Antibody Fv design against human syntenin 1

Target sequence: GAMDPRTITMHKDSTGHVGFIFKNGKITSIVKDSSAARNGLLTEHNICEINGQNVIGLKDSQIADILSTSGTVVTITIMPAF

Starting Fv, with each chain numbered sequentially: VH: EVQLQQSGAELVKPGASVKLSCTASGFTVSFLNMHWVKQRPEQGLEWIGRIGSATFQTRYDPKFQGKATITADTSSNSAYLQVSSLTSEDTAVYYCARERWGGPGFAYWGQGTSVTVSS VL: DIQMTQTTSSLSASLGDRVTISCRASQDLKHSLNWYQQKPDGTVKLLIYYTRNLQSGVPSRFSGSGSGTDYSLTISNLEQEDVATYFCQQESSAPLTFGGGTKLEIK

Backbone model:
């Protein structure tokens, strides 16, 4: 079926995080009251792009590296993982 | 697999400085967002701060501002902790630790470096 | 700063017991609470992250629970290898802070 990609812009907090947990490129949890929560990031969605960089097929270590090296503003494109 | 290897034990005089190292084994991204944690004898764990190795942005617990300096060297895949103006309160084991790949929690820890400050 | 309190500093239990270690925060953590095990040799391992998520390689007899300011680590079917000190840690806001630890001994 049709997949609706979404792009969510978030800001890192005092811990350096935007507030989500992922495994195998899929978002599994949203941290309560985080930038991710306030901006509507969704669980059970695959991470497709981070700040315009394609991350499909990357290992979690590579995705984490991209997140850790980005500035305060993190823009993520996601797609349902049905 | 990420492994963190820390430098050896230090015996130092009050008023001196010490620089401790933490080297990631086999993975260049493994020290990104490296944390340092202090444990005094028979005491709990204290977070000192962190560094993002590619950005070199640091964040410290305010009580370690001016006392601790965290740096990194990507070419040697290492992070460093310098502790200055040593006193007996600085006698501790110092750990480096790395966050989980997919979110919170310090999933990888070095073996710890013992620093003893004695006159 | 968020203060973390583990009121039980040491605890003695028998093999096969179920033990619960408590951790209290000075403010709402919004589930950003982790648990660590420190063995007598100093080795530190992550057990539980974000209140209840089991870290890879950690036995399922470990579990976490809680919300708000009150959190717990439960160890079911206690084994000899569980002799250690257990620390909670908040990751809700910097500076990151740890509880004082609970030393677990097997009698």
């Amino acid at each position: 079926g049709a997949m609706d990609p979404r792009t969510i812009t978030m800001h890192k907090d005092s811990t350096g995080h935007v507030g989500f947990i992922f495994k195998n490129g899929k978002i599994t949890s949203i941290v309560k009251d985080s930038s991710a929560a306030r901006n509507g990031l969704l669980t059970e969605h695959n991470i497709c792009e981070i700040n315009g960089q394609n991350v499909i097929g990357l290992k979690d270590s590579q995705i984490a590296d991209i997140l850790s090296t980005s500035g305060t503003v993190v823009t993520i494109t996601i797609m349902p993982a049905f | 697999e990420v492994q963190l290897q820390q430098s050896g034990a230090e015996l130092v005089k009050p008023g001196a400085s010490v620089k401790l190292s933490c080297t990631a084994s086999g993975f260049t991204v493994s020290f990104l967002n490296m944390h340092w944690v202090k444990q005094r004898p028979e005491q709990g764990l204290e977070w000192i701060g962190r560094i993002g190795s590619a950005t070199f942005q640091t964040r410290y617990d305010p009580k370690f501002q001016g006392k601790a300096t965290i740096t990194a060297d990507t070419s040697s895949n290492s992070a460093y902790l310098q502790v200055s103006s040593l006193t007996s309160e600085d006698t501790a084991v110092y750990y480096c630790a790395r966050e989980r790949w997919g979110g919170p929690g310090f999933a990888y820890w070095g073996q710890g470096t013992s620093v003893t400050v004695s006159s | 700063d968020i203060q973390m309190t583990q009121t039980t500093s040491s605890l003695s239990a028998s093999l096969g017991d179920r033990v619960t270690i408590s951790c209290r925060a000075s403010q709402d953590l919004k589930h950003s609470l982790n648990w660590y095990q420190q063995k007598p040799d100093g080795t530190v391992k992550l057990l539980i992250y974000y209140t209840r998520n089991l870290q890879s390689g950690v036995p399922s007899r470990f579990s976490g629970s809680g919300s708000g300011t009150d959190y717990s680590l439960t160890i079911s079917n206690l084994e000899q290898e569980d002799v250690a000190t257990y620390f909670c840690q908040q990751e809700s806001s910097a500076p990151l802070t740890f509880g004082g630890g609970t030393k677990l001994e097997i009698k």

Nothing here has been assayed: the structures and all effects on binding are model predictions.

Step 1. VH R59V, VH G102H and VL Y50T together are expected to hurt binding badly. In the baseline, VH R59 hydrogen-bonds to the backbone of target S14, and VH G102 pairs backbone to backbone with target F22. VL Y50 lies against target I21 and V31 and bonds to the K32 backbone. The variant has no reliable pose, and no single substitution can be blamed.

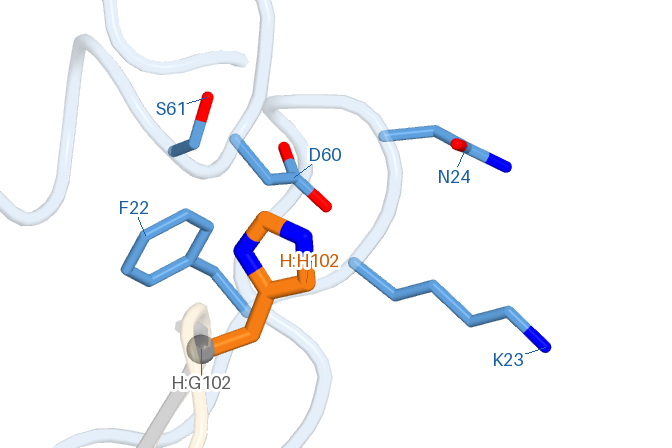
VH G102H overlaid on the earlier pose near target F22, K23 and D60, with the old side chain gray, the new one orange and target residues blue. Dashes in these pictures mark polar contacts in a single prediction; the text goes by what most predictions agree on, which may be fewer bonds.

Step 2. Combining VH R59S, VH G102S and VL K30Y is also expected to hurt severely. Besides altering the contacts with target S14 and F22, this removes the CDR-L1 lysine that rests on target K32 and D33 and forms a salt bridge with the latter. The model cannot place the variant confidently, and the three effects are inseparable.

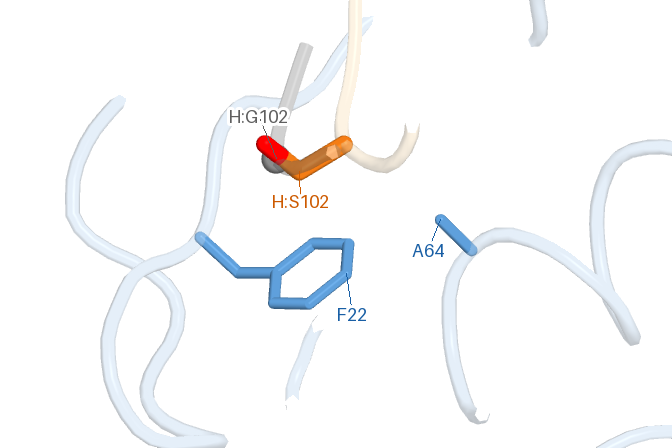
VH G102S beside target F22 and A64.

Step 3. VL Y49M, A94Y and L96N are expected to hurt a great deal. Framework Y49 and CDR-L3 L96 only graze target I21 and T15, respectively, while VL A94 sits against target S14 and hydrogen-bonds to it through its own backbone. A tyrosine might crowd that close approach, but with three changes and no dependable pose, this is conjecture.

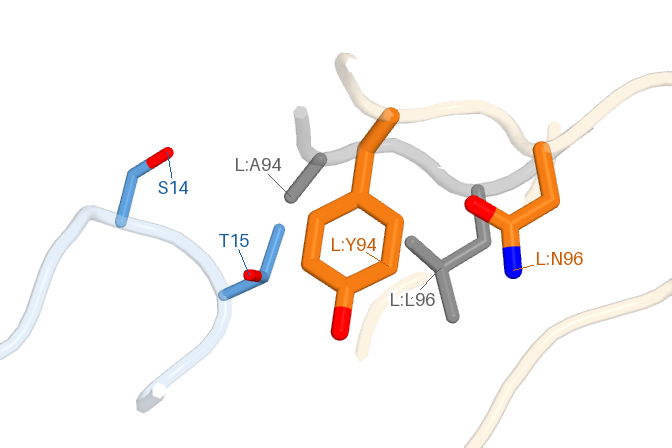
VL A94Y and L96N near target S14 and T15.

Step 4. With VH G102Q, VL K30D and VL H31N, the change is expected to hurt heavily. VL H31 has no steady contact to lose, but VH G102 bonds to target F22, and the charge reversal at VL 30 removes the partner of target D33. No credible pose emerges to show which matters most.

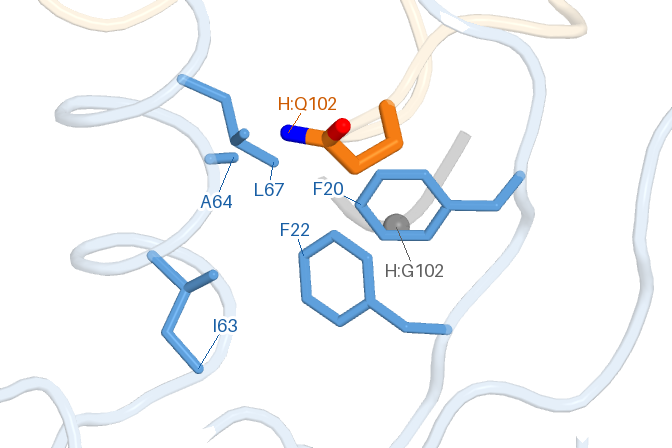
VH G102Q overlaid on the earlier pose near target F20, F22 and L67.

Step 5. VH A54R is expected to help, and becomes the baseline. This CDR-H2 position rests on T69 of the target helix both before and after, so the contacts do not explain the gain. A long, positive side chain may suit a helix that also carries the acidic target D65, though no salt bridge appears in this model.

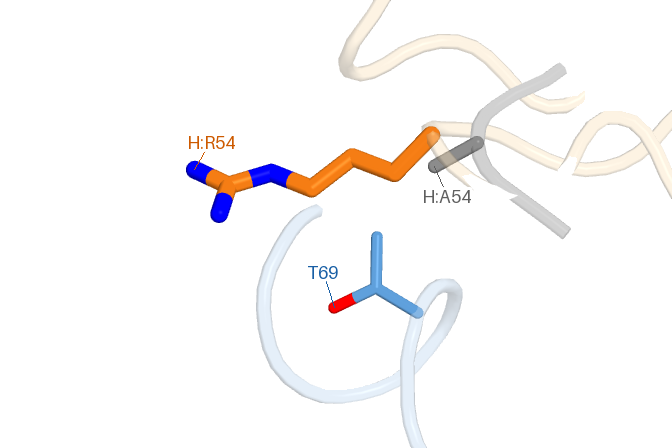
VH A54R next to target T69.

Step 6. The set VH L32F, VH N33K and VL Y50I is expected to hurt sharply. VH L32 and N33 merely brush target D65 and S68, respectively. Isoleucine at VL 50 keeps hydrophobic bulk for target I21 and V31 but lacks a hydroxyl to offer the K32 backbone. That is a plausible cost, though the pose is uncertain and either CDR-H1 change could be responsible.

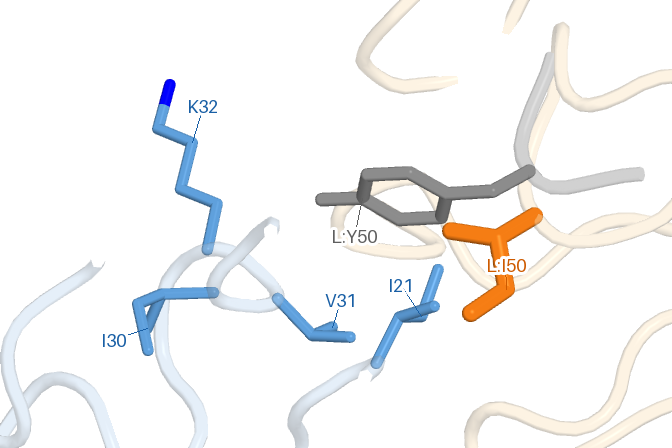
VL Y50I near target I21, V31 and K32.

Step 7. VH F31H is expected to hurt. The CDR-H1 phenylalanine lies against target D65. Histidine keeps that contact, hydrogen-bonds to D65, reaches target T69 and bonds through its backbone to target S68. VH R50 also gains contacts with target S14 and T15, and VH S53 with the target S68 backbone. These additions do not account for the loss, and they show that more hydrogen bonds need not mean a better design.

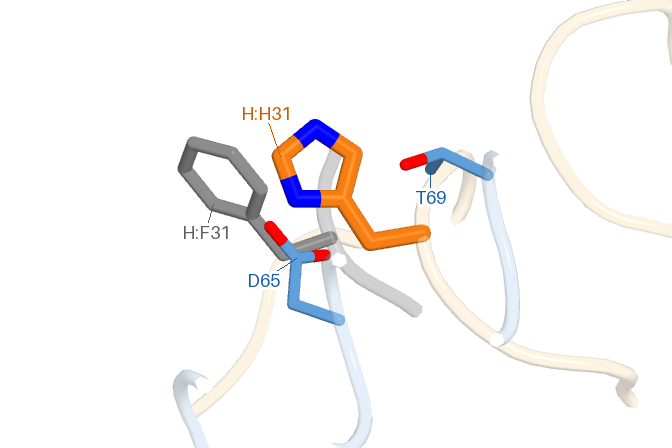
VH F31H beside target D65 and T69.

Step 8. On its own, VL K30D is expected to hurt greatly. The lysine's packing against target K32 and D33 and its salt bridge to D33 give way to a complex with no trustworthy pose. A short, acidic side chain probably both loses the attraction and repels the target aspartate. This substitution could have been enough to cause the decline in step 4.

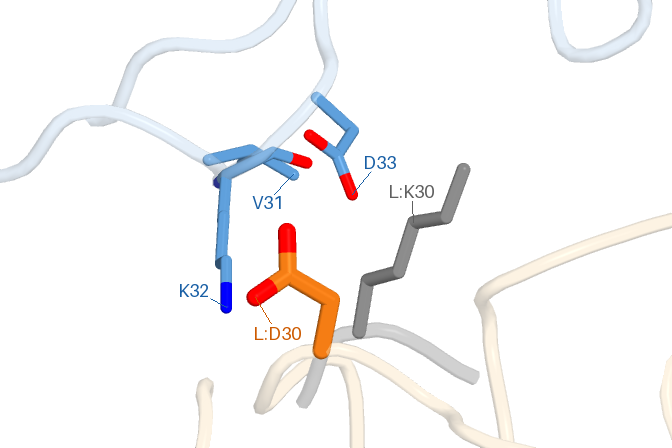
VL K30D near target V31, K32 and D33.

Step 9. Together, VH N33Y, VH G102L and VL H31Y are expected to help, and all three enter the baseline. VH 33 goes from skimming target S68 to lying against target G16, where the absence of a side chain leaves room for a ring. VH 102 trades its backbone bond with target F22 for hydrophobic contact with target L67, and VL 31 firms up a faint contact with target K32. Elsewhere, VH R54 forms a salt bridge with target D65, while VH R50 bonds to the target S14 backbone and rests on T15. The credit belongs to the set, but VH 102 evidently need not be glycine.

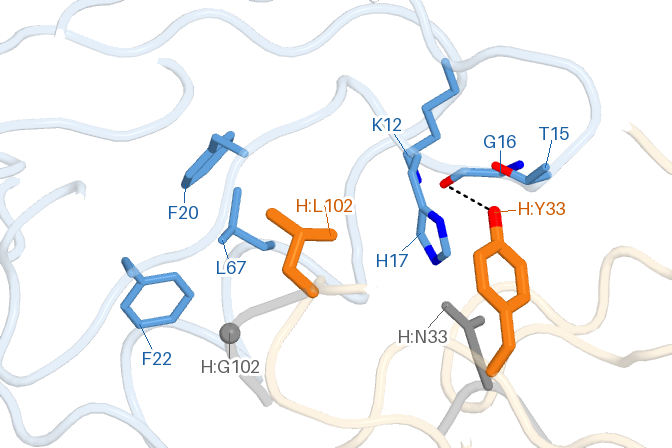
VH G102L and N33Y near target G16, H17, F22 and L67, with the old binder overlaid on the new pose.

Step 10. VH Y33Q, VH R54N and VL E91N are expected to hurt substantially. They remove the ring on target G16, the arginine that engages target D65 and T69, and a glutamate at the fringe of target T15 and H17. The smaller or uncharged amides yield no confident placement, and their separate costs are unknown.

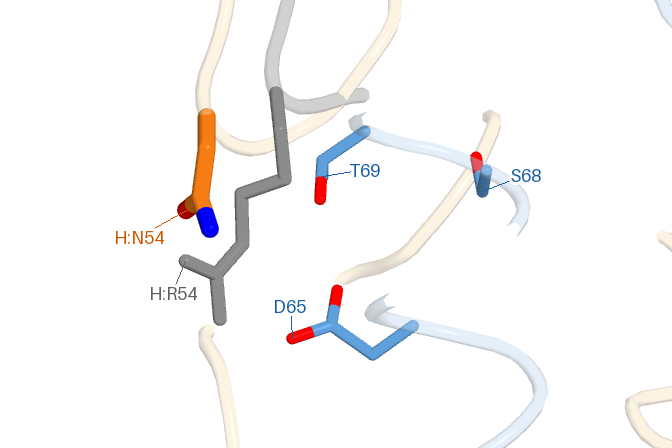
VH R54N near target D65, S68 and T69.

Step 11. Reversing the charge with VH R54E is expected to hurt badly. Arginine pairs with target D65 and rests on T69, whereas the glutamate variant has no reliable pose. Repulsion from D65 is the likely cause, consistent with arginine also outdoing neutral alanine here.

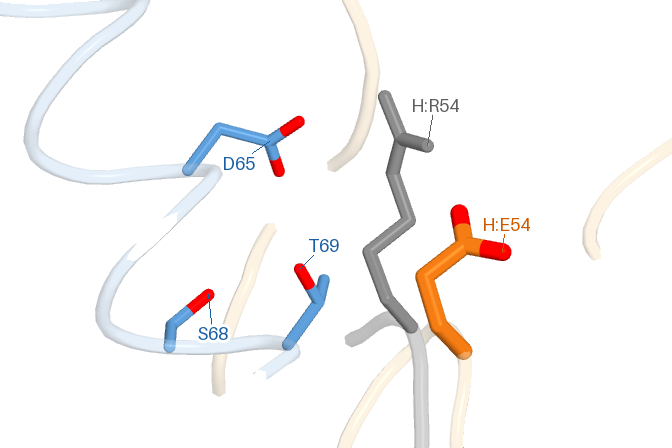
VH R54E near target D65, S68 and T69.

Step 12. VH P104E is expected to hurt. Both side chains lie against target I21, and VH R50 exchanges its packing on target T15 for a bond to that residue's backbone. The contacts say little about the loss. Proline may stiffen CDR-H3, and its nonpolar ring probably suits isoleucine better than a carboxylate does.

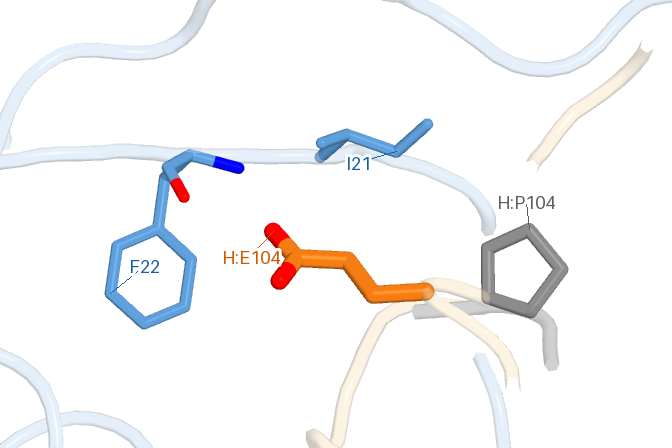
VH P104E beside target I21 and F22.

Step 13. The single substitution VL E91H is expected to hurt severely. The CDR-L3 glutamate hardly reaches target T15 and H17. Histidine sits more firmly on T15, but VL Y49 loses its contact with target I21. So small an exchange does not explain so large a decline; the glutamate's charge or a role in supporting nearby loops may matter.

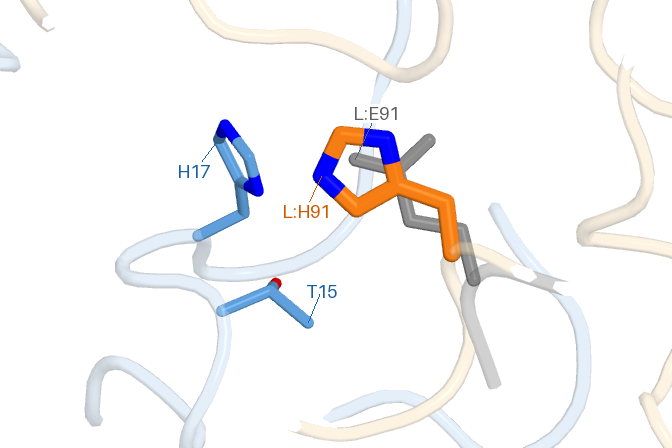
VL E91H near target T15 and H17.

Step 14. VL S32I is expected to hurt a great deal. The CDR-L1 serine just grazes target V31. Although isoleucine is chemically a good match for valine, the variant cannot be placed with confidence. The branched side chain may be too bulky for the space available.

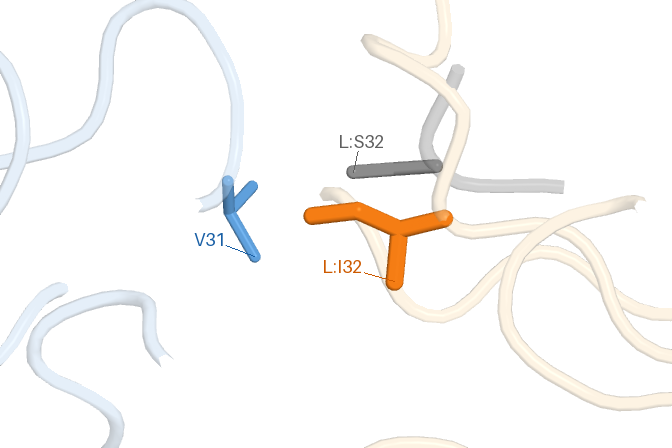
VL S32I next to target V31.

Step 15. Reverting with VH Y33N is expected to hurt. Asparagine replaces the ring's contact on target G16 with a bond to the target T15 backbone, and the pose shifts. VH L102 gains contact with target H17, but VH R50 loses its bond to target S14, and VH R54 loses both target D65 and T69. The tyrosine appears to hold the Fv where those arginines can engage.

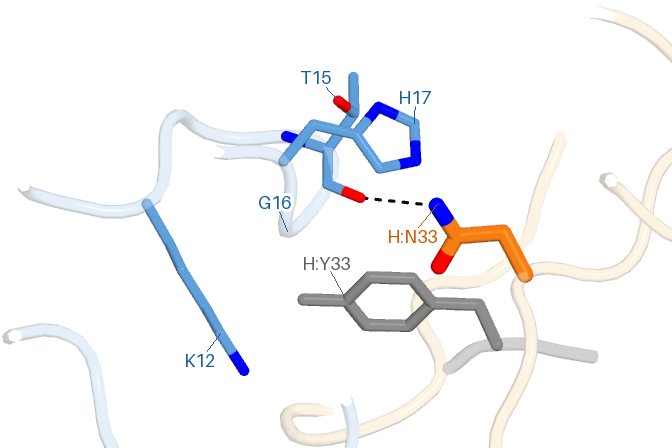
VH Y33N near target T15, G16 and H17.

Step 16. VH L102N is expected to help, and is carried into the baseline. Asparagine keeps leucine's contact with target L67, adds one with target F22 and hydrogen-bonds to the target F20 backbone. VH Y33 also comes to rest on target H17. The site looks hydrophobic, but the strand's backbone offers a polar partner, which an amide can use and leucine's side chain cannot.

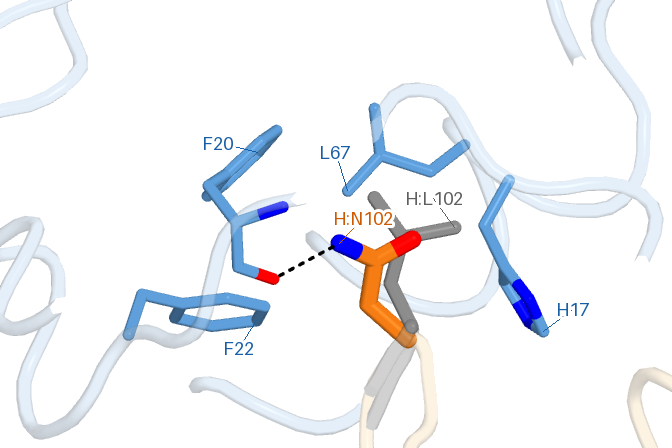
VH L102N among target H17, F20, F22 and L67.

Step 17. Against this baseline, VH Y33N is expected to hurt heavily. Tyrosine here bonds to the target G16 backbone and lies against G16, H17 and S68, while asparagine only skims target T15 and G16. VH N102 gains bonds to the target F22 backbone, but VH V29, T55 and W101 lose contact with target S61, T69 and F22, respectively. The ring now spans the target's loop and helix, which may be why removing it costs more than in step 15.

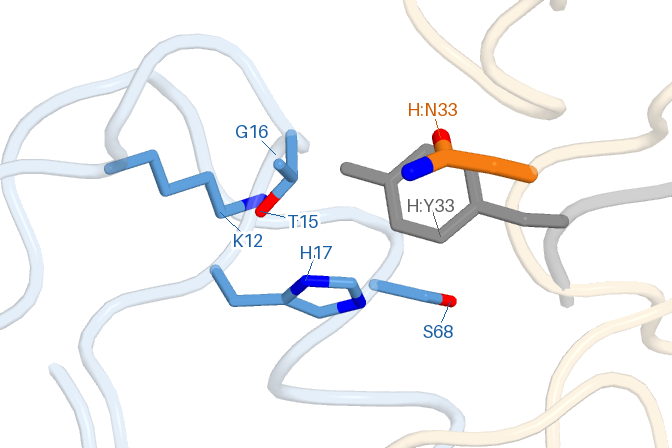
VH Y33N near target G16, H17 and S68.

The best design is that of step 16, carrying VH N33Y, A54R and G102N and VL H31Y. It has a confidently modelled interface and is predicted to bind far better than the starting Fv.

Final sequence: VH: EVQLQQSGAELVKPGASVKLSCTASGFTVSFLYMHWVKQRPEQGLEWIGRIGSRTFQTRYDPKFQGKATITADTSSNSAYLQVSSLTSEDTAVYYCARERWNGPGFAYWGQGTSVTVSS VL: DIQMTQTTSSLSASLGDRVTISCRASQDLKYSLNWYQQKPDGTVKLLIYYTRNLQSGVPSRFSGSGSGTDYSLTISNLEQEDVATYFCQQESSAPLTFGGGTKLEIK

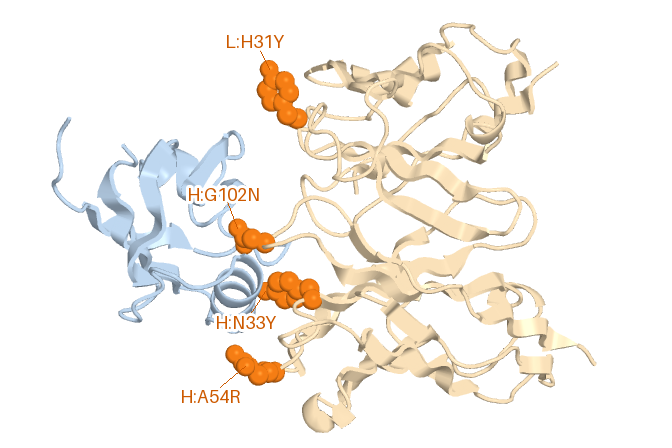
The final complex, with the target pale blue, the binder pale orange and side chains that differ from the start as orange spheres.

The predictions favor positive side chains facing the target's aspartates: arginine at VH 54 for D65 and lysine at VL 30 for D33. They also favor tyrosine at VH 33, covering target G16, H17 and S68, and asparagine at VH 102, bonding to the target F20 backbone beside F22 and L67.

Around these, VH V29, S30, L32 and W101 engage the target helix, VH R50 and R59 and VL A94 hold the loop at target S14, and VH E99 bonds to target H17. VL Y49 and Y50 cover target I21, and VL Y31 rests on target K32. None of these is tested alone, so their individual worth is uncertain.

The predictions argue against acids at VH 54 or VL 30, asparagine at VH 33, histidine in place of VH F31, and glutamate in place of VH P104 on target I21. They also favor keeping VL S32 and E91, whose faint contacts understate the modelled cost of replacing them with isoleucine and histidine, respectively.